# Minibinder mutations against a PPC domain-containing protein

The target is a PPC domain-containing protein from *Archangium lansinium*.

Target sequence, possibly a single domain: MPSSASWGNTVTLVTGVDGWDDDVTHPFLLNGAALVDLSENVGLKIAVPEGATKLTVTTQGPTGTSRDPGDVDLYILNLKPPSTTKYTCKSEYVGIKQVCTITNPPPGSWYIQTYLTSGTYDVKATYE

Starting binder sequence: QRIYRMELEIEFIDENGNPKKELVEIYLQGKTATVYAKTKSRKLAEAIIENFKGFKGILTIIFQ

Backbone model:
Amino acid sequence: MPSSASWGNTVTLVTGVDGWDDDVTHPFLLNGAALVDLSENVGLKIAVPEGATKLTVTTQGPTGTSRDPGDVDLYILNLKPPSTTKYTCKSEYVGIKQVCTITNPPPGSWYIQTYLTSGTYDVKATYE
Amino acid sequence: QRIYRMELEIEFIDENGNPKKELVEIYLQGKTATVYAKTKSRKLAEAIIENFKGFKGILTIIFQ
């Protein structure tokens, strides 16, 4: 713990009843954040507000280039977890790098599901 | 409960009025989020809290 004479090094808040729900199996990803160093399938969600014009969800590896080893597939769906047969967007190109882009996304929870064949990856989601 | 590691680049205006960017690490476990930041700054803390607007749970920010 770093020391400081002027003010404490820890800030703790108990936030209100809004925001994150109780579903710990699909953690919320903050806007612009990346869930990192994944080595298994994950299910996530991002809360998209009313009026967003673009939602971008990506997977990528350690360098962020197409040369990163491995293979992961990306699926997204509004309001419900996706499956291989139910999705708004899927990206199944060879490799780790996948992209889903939704123009004028409907508001609400957007569920993100990955299926990893090999390698490690990060998942990032951003709305604007 | 599973622990998830998140990274987020926080943009803020520091105490001198200068724009700054800092990559923070966030550990999520259940309804607890722990954020590790390197720059001890109230402006950075405020920016982190704003990025967690709507979060329901315990948010802890630790300056390393």

All structures and binding effects described here are computed predictions, not measurements.

## 1. Leu8→Gln

With Leu8→Gln in the binder's first strand, computed binding falls sharply. The leucine lies against target Leu30, Gly32 and Ala33, whereas the mutant cannot be placed reliably on the target. A polar amide probably suits this nonpolar patch poorly, since burying it costs hydrogen bonds to water. The starting design remains the incumbent, the best design so far.

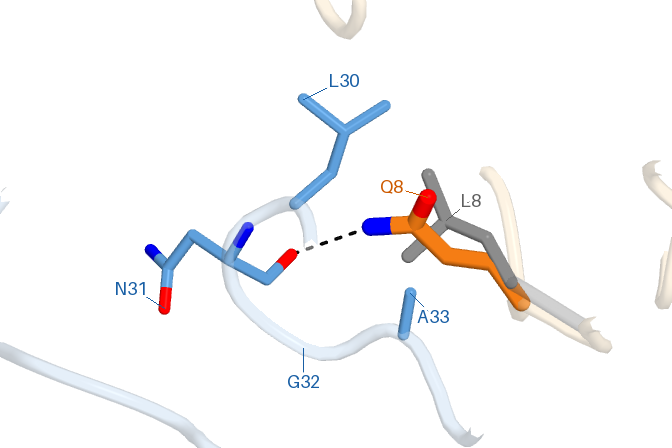
Binder Leu8→Gln, with the old side chain in gray, the new one in orange, and target Leu30, Asn31, Gly32 and Ala33 in blue. Only one of the repeated predictions is pictured each time, with dashes for its possible hydrogen bonds; the text counts only contacts that most of the models share.

## 2. Arg5→Ser and Asn51→Asp

Arg5→Ser with Asn51→Asp is computed to be strongly unfavorable. In the incumbent, Arg5 pairs its backbone with target Val36, rests against that valine and forms a salt bridge to target Asp37. Binder Asn51, in the helix, only grazes target Leu30. No dependable complex emerges for the mutant. Losing the arginine's reach and charge may contribute, but its effect cannot be separated from that of the new aspartate.

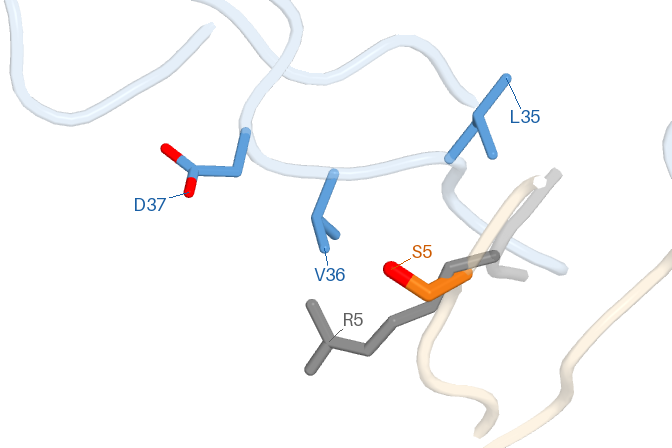
Binder Arg5→Ser beside target Leu35, Val36 and Asp37.

## 3. Met6→Leu and Arg42→Lys

Combining Met6→Leu and Arg42→Lys lowers computed binding. From the binder's first strand, Met6 reaches target Leu29, Leu30, Ala33 and Leu35; the shorter, branched leucine keeps only Leu29 and Leu35. In the binder's helix, Lys42 retains the contact with target Trp7, adds Pro2 and Ser4, and hydrogen-bonds to the Pro2 backbone. Poorer filling of the hydrophobic patch at position 6 therefore seems the likelier cause.

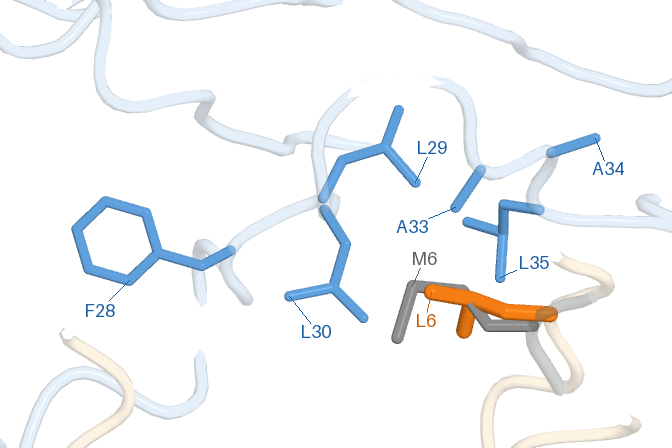
Binder Met6→Leu among target Phe28, Leu29, Leu30, Ala33, Ala34 and Leu35.

## 4. Arg2→Glu and Tyr4→Leu

For the mutant carrying Arg2→Glu and Tyr4→Leu, computed binding goes down. Binder Arg2 forms a salt bridge with target Glu40, and glutamate replaces that attraction with neighboring negative charges. Binder Leu4 still meets target Pro27 and Leu35, as the tyrosine does. Repulsion is the most apparent explanation, although removing the aromatic ring may also have a cost.

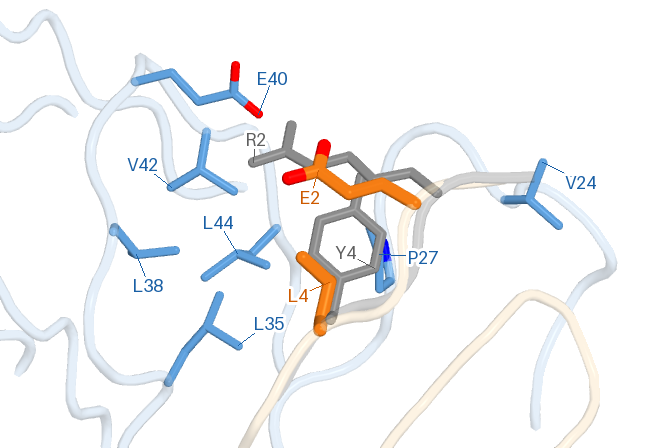
Binder Tyr4→Leu and Arg2→Glu, with target residues including Pro27, Leu35 and Glu40.

## 5. Glu7→Met and Gly30→Lys

Glu7→Met and Gly30→Lys together leave computed binding about level. Binder Met7 preserves the backbone hydrogen bond to target Ala34 and the contact with Val36. In a binder loop, Lys30 settles against target Val24, which the glycine hardly reaches. Elsewhere, binder Leu59 gains contact with target Leu13, but packing against target Glu40 and Asp22 and a backbone bond to Trp20 are lost. These changes may offset one another, and the incumbent stays.

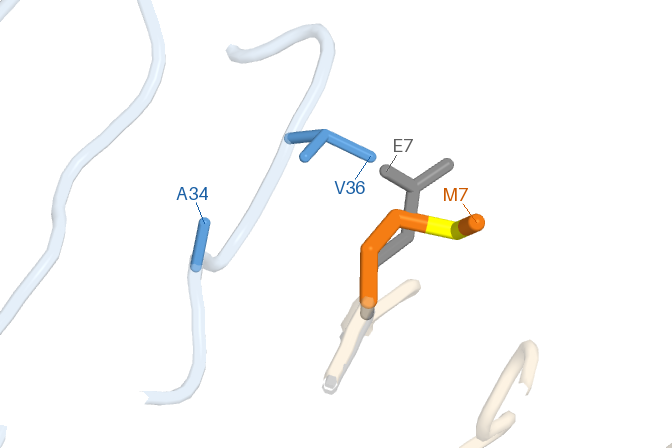
Binder Glu7→Met next to target Ala34 and Val36.

## 6. Arg5→Phe and Phe55→Tyr

The pairing of Arg5→Phe with Phe55→Tyr is computed to be unfavorable. Binder Phe5 maintains the backbone pairing and packing with target Val36 but cannot form the salt bridge to Asp37. Binder Tyr55 behaves like the original loop residue, bonding through its backbone to target Thr15 and leaning on Trp20. The missing charge is a plausible cost, despite a new contact between binder Leu59 and target Leu13, but neither mutation is tested alone.

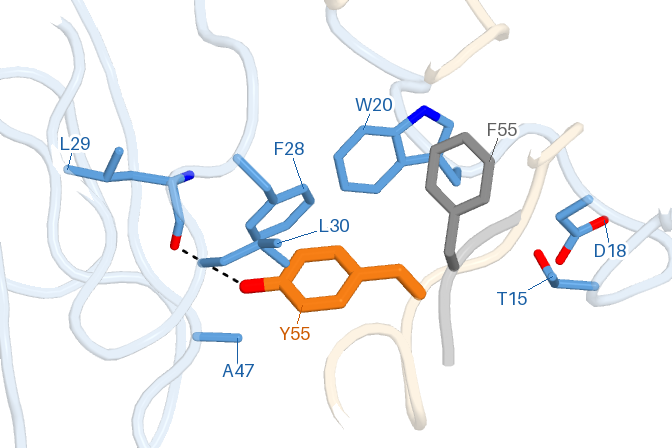
Binder Phe55→Tyr, with target residues including Thr15, Trp20, Phe28 and Leu30.

## 7. Arg42→Tyr and Ile61→Thr

After Arg42→Tyr and Ile61→Thr, computed binding is essentially unchanged. Binder Tyr42 takes over the arginine's contact with target Trp7. In the binder's fourth strand, Thr61 loses the backbone bond to target Val11, while neighboring Thr60 gains packing against target Thr12. Hydrogen bonds to target Thr15 also disappear, as does the contact of binder Met6 with target Leu35. The contacts do not explain why these losses are tolerated. Neither mutation is kept.

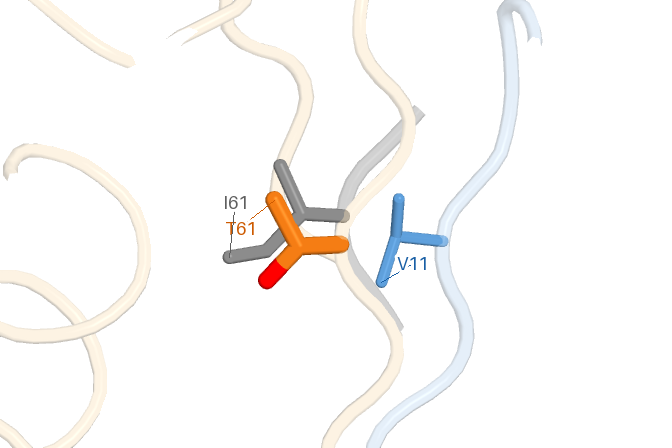
Binder Ile61→Thr opposite target Val11.

## 8. Leu8→Val and Ile58→Val

With Leu8→Val and Ile58→Val, computed binding goes up. Binder Val8 retains target Ala33 but gives up Leu30 and Gly32. In the binder's fourth strand, Val58 stays peripheral, brushing target Val14 as well as Thr12 and Leu13. Farther away, binder Arg42 gains contact with target Met1 and a bond to the Pro2 backbone, while binder Gly54 loses its backbone bond to target Trp20.

The local contacts offer no clear explanation, though valine's preference for β-strands might help at position 8. Both mutations enter the new incumbent.

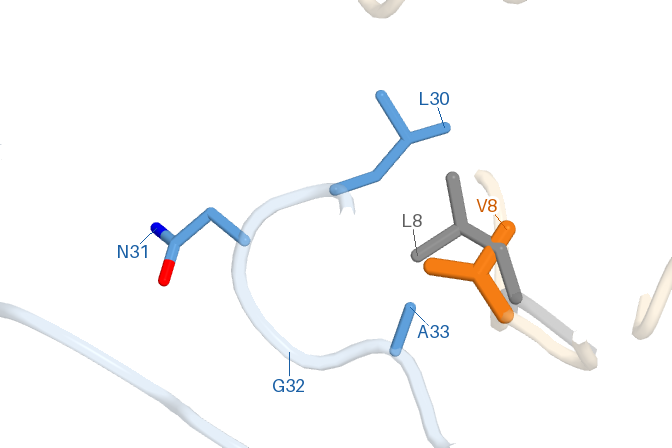
Binder Leu8→Val facing target Leu30, Asn31, Gly32 and Ala33.

## 9. Leu28→Tyr and Asn51→Met

Leu28→Tyr plus Asn51→Met sends computed binding steeply down. Both turn glancing contacts into closer packing: Tyr28, in the binder's second strand, meets target Pro27, and binder Met51 meets target Leu30. Meanwhile, binder Arg42 loses its interactions with target Met1 and Pro2. These changes do not readily account for so large a drop, and they show that added packing need not improve a design.

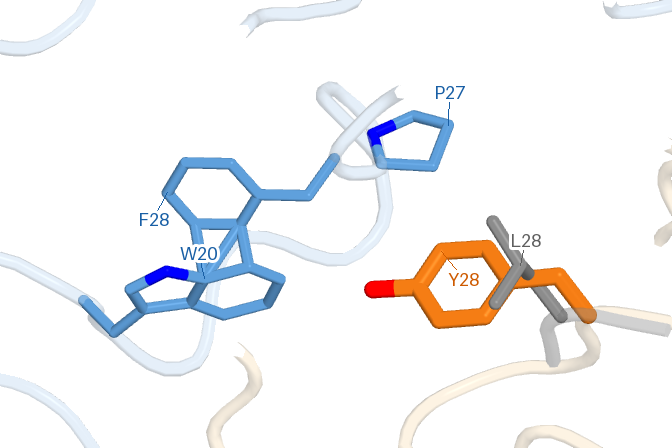
Binder Leu28→Tyr near target Trp20, Pro27 and Phe28.

## 10. Tyr4→Ser and Ile61→Gln

The Tyr4→Ser and Ile61→Gln mutant is computed to be highly unfavorable. The incumbent's Tyr4 covers target Pro27, Leu35 and Val42, and its Ile61 pairs with the backbone of target Val11. The mutant's placement is too uncertain to assign contacts. Serine would remove most of the ring's nonpolar surface, and glutamine favors a strand less than isoleucine does, so either could contribute.

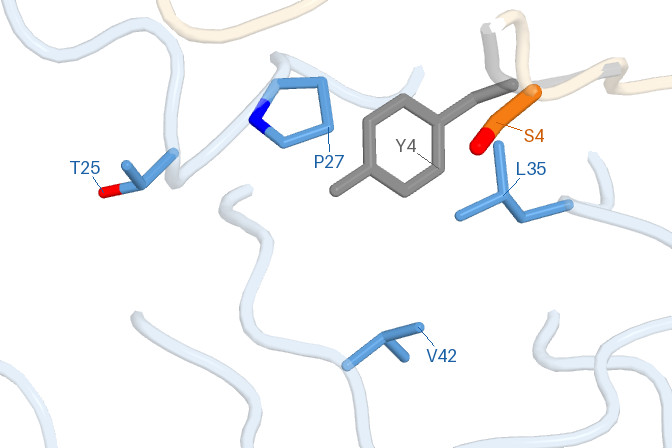
Binder Tyr4→Ser, superimposed on the earlier design's pose, with target Thr25, Pro27, Leu35 and Val42.

## 11. Gly54→Val

Gly54→Val alone raises computed binding. In the incumbent, this loop glycine has no persistent partner on the target, while valine lightly touches target Phe28 and Ala47. Binder Ala45 also gains contact with target Trp7, and binder Arg42 loses its bond to target Pro2. The gain belongs to this mutation and may reflect added nonpolar contact or a less flexible loop. Val54 is carried forward.

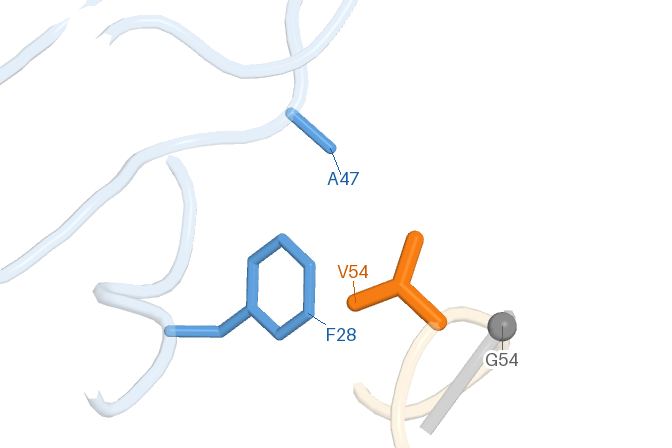
Binder Gly54→Val alongside target Phe28 and Ala47.

## 12. Arg5→Lys and Val8→Leu

Arg5→Lys with the reversion Val8→Leu makes little difference to computed binding. Binder Lys5 keeps the backbone bond and packing with target Val36 but, although still positive, lacks the salt bridge to Asp37. Binder Leu8 recovers target Leu30 and Gly32, and binder Lys56 gains target Trp20. Either the extra packing compensates, or the bridge itself matters little. The incumbent keeps Arg5 and Val8.

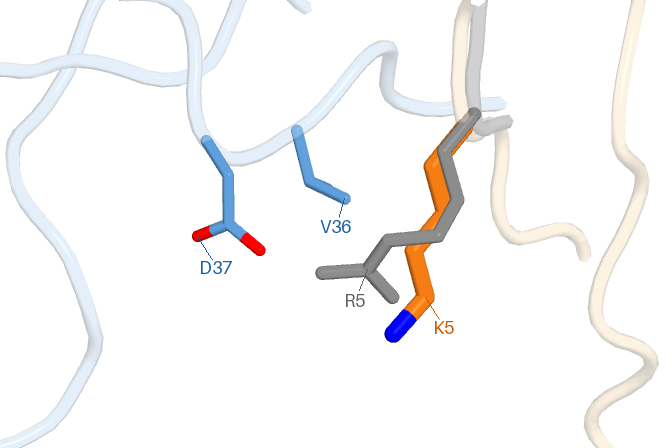
Binder Arg5→Lys beside target Val36 and Asp37.

## 13. Glu7→Leu and Asn51→Arg

Together, Glu7→Leu and Asn51→Arg are computed to be favorable. Binder Leu7 retains the backbone bond to target Ala34 and offers Val36 a nonpolar neighbor in place of a charged one. In the binder's helix, Arg51 trades a faint contact with target Leu30 for a hydrogen bond to the Asn31 backbone. Binder Tyr4 also gains target Leu38. Both the hydrophobic match and arginine's long reach could help, and both mutations join the incumbent.

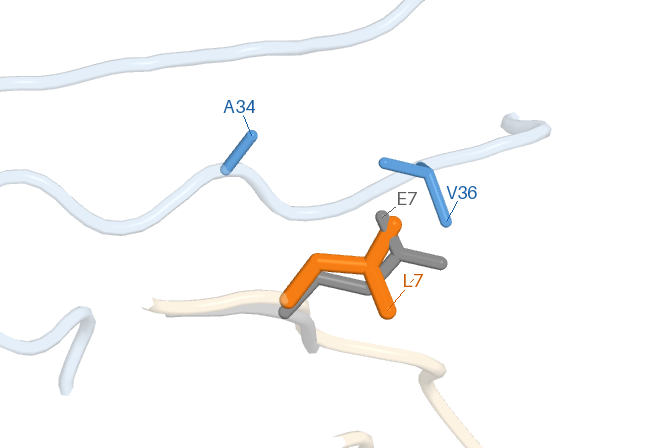
Binder Glu7→Leu next to target Ala34 and Val36.

## 14. Phe52→Arg and Phe63→Ala

With Phe52→Arg and Phe63→Ala, computed binding drops far below the incumbent's. Phe52 in the binder's helix rests on target Leu30, while Phe63 in its fourth strand meets target Trp7 and pairs with the Asn9 backbone. Neither replacement holds a lasting contact. The binder shifts, gaining backbone bonds to target Val17 and Trp20 but losing the contacts of its Lys40 with target Trp7 and the packing of its Arg2 with target Glu40. One or both rings probably help seat the binder.

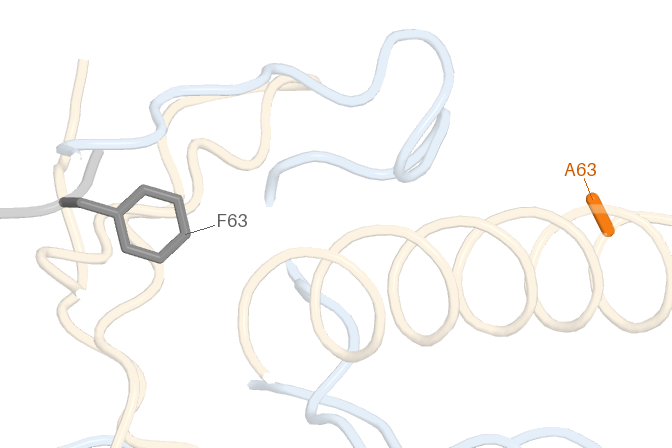
Binder Phe63→Ala, with the old binder superimposed on the new pose and no target residue near enough to draw.

## 15. Met6→Trp and Lys40→Asn

Met6→Trp and Lys40→Asn produce a large fall in computed binding. Binder Trp6 gains target Phe28 but loses Ala33. In the binder's loop, the shorter Asn40 still bonds to target Asn9 but neither lies against Trp7 nor bonds to its backbone. Binder Tyr4, Val54 and Phe63 also lose target Val42, Ala47 and Trp7, respectively. The bulky indole may disturb the fit, the looser hold on target Trp7 may be costly, or both.

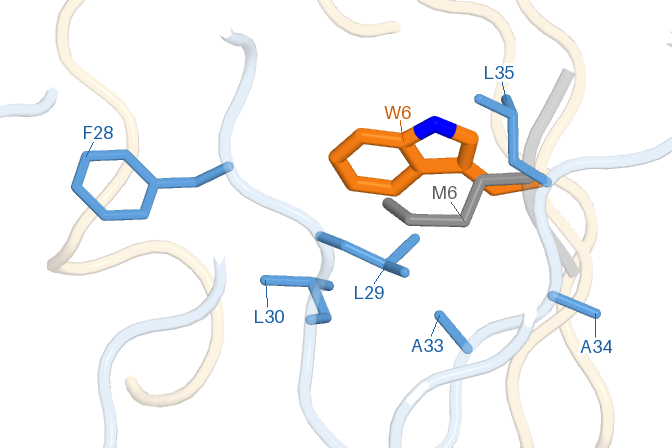
Binder Met6→Trp among target Phe28, Leu29, Leu30, Ala33, Ala34 and Leu35.

## 16. Lys56→Asn

Lys56→Asn is computed to be roughly neutral. The binder's loop lysine only skims target Thr15, Gly16, Val17, Trp20 and Asp21, whereas asparagine sits more closely against Trp20. This suggests that the position has little need for a long, positive side chain. The incumbent is retained.

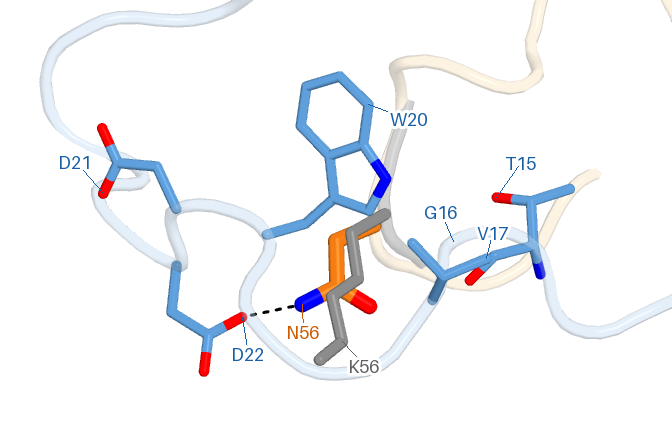
Binder Lys56→Asn near target Thr15, Gly16, Val17, Trp20, Asp21 and Asp22.

## 17. Arg2→Lys and Val8→Leu

Under Arg2→Lys and Val8→Leu, computed binding holds about steady. Binder Lys2 preserves both the packing and the salt bridge with target Glu40, suggesting that either positive residue can serve. Binder Leu8 adds target Leu30 to its Ala33 contact, while binder Tyr4 loses target Leu38. As in mutant 12, leucine's wider contact brings no evident advantage, and neither mutation is adopted.

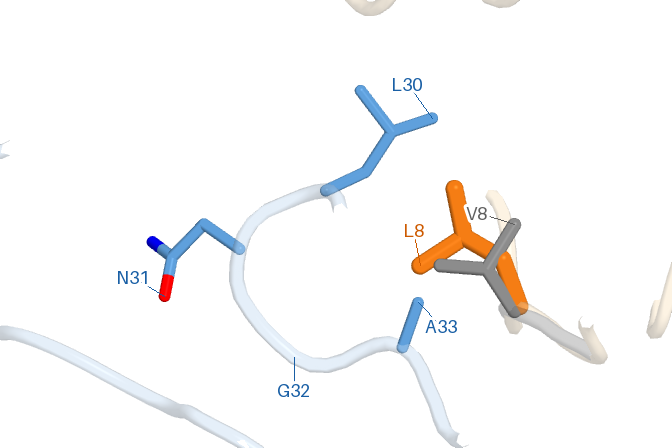
Binder Val8→Leu facing target Leu30, Asn31, Gly32 and Ala33.

## 18. Leu7→Phe and Phe63→Asp

Leu7→Phe combined with Phe63→Asp is computed to be very unfavorable. Binder Phe7 keeps the leucine's interactions with target Ala34 and Val36. Binder Asp63, however, loses target Trp7 and the Asn9 backbone bond and only brushes Thr12. The binder moves: its Phe55 gains target Trp20 and Leu30, but its Lys40 leaves target Trp7 and its Tyr4 leaves target Val42. The resemblance to mutant 14 points toward the loss of Phe63, although neither mutant isolates it.

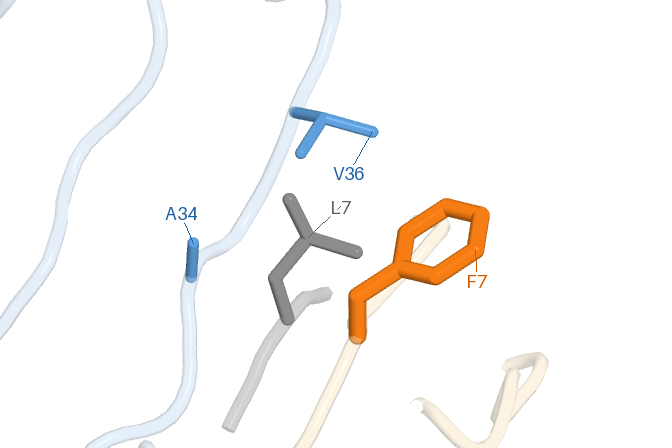
Binder Leu7→Phe next to target Ala34 and Val36.

## The final design

Mutant 13 is the best overall. It carries Glu7→Leu, Leu8→Val, Asn51→Arg, Gly54→Val and Ile58→Val. Its computed binding is far above that of the starting design, and its interface is predicted with confidence.

Final binder sequence: QRIYRMLVEIEFIDENGNPKKELVEIYLQGKTATVYAKTKSRKLAEAIIERFKVFKGVLTIIFQ

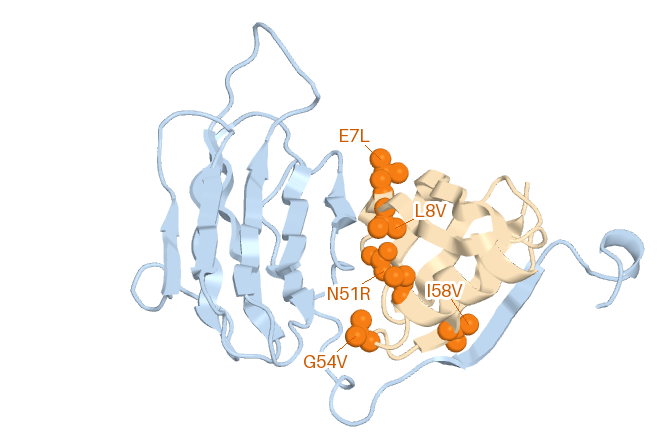
The whole final complex, with the target in pale blue, the binder in pale orange and side chains that differ from the start as orange spheres.

## What this target wants from a binder

The predictions favor backbone pairing along two stretches: binder positions 5 and 7 with target Val36 and Ala34, and binder positions 57, 59, 61 and 63 with target Thr15, Leu13, Val11 and Asn9.

Along the binder's first strand, they favor nonpolar surface of the right size: tyrosine at 4 over target Pro27 and Leu35, flexible methionine at 6 among target Leu29, Leu30 and Leu35, leucine at 7, and valine or leucine at 8. Binder Phe52 covers target Leu30, while binder Phe63 and Lys40 hold target Trp7. Valine at binder position 54, near target Ala47, is the only improvement isolated by a single mutation.

The preferred polar contacts come from arginine or lysine at binder positions 2 and 5, near target Glu40 and Asp37, and from binder Arg51 reaching the target Asn31 backbone.

The predictions argue most directly against glutamine at binder position 8. With less certainty, because the mutations come in pairs, they also discourage a negative charge at 2, serine at 4, an uncharged residue at 5, leucine or tryptophan at 6, shortening Lys40, combining Tyr28 with Met51, and removing the aromatic rings at 52 and 63.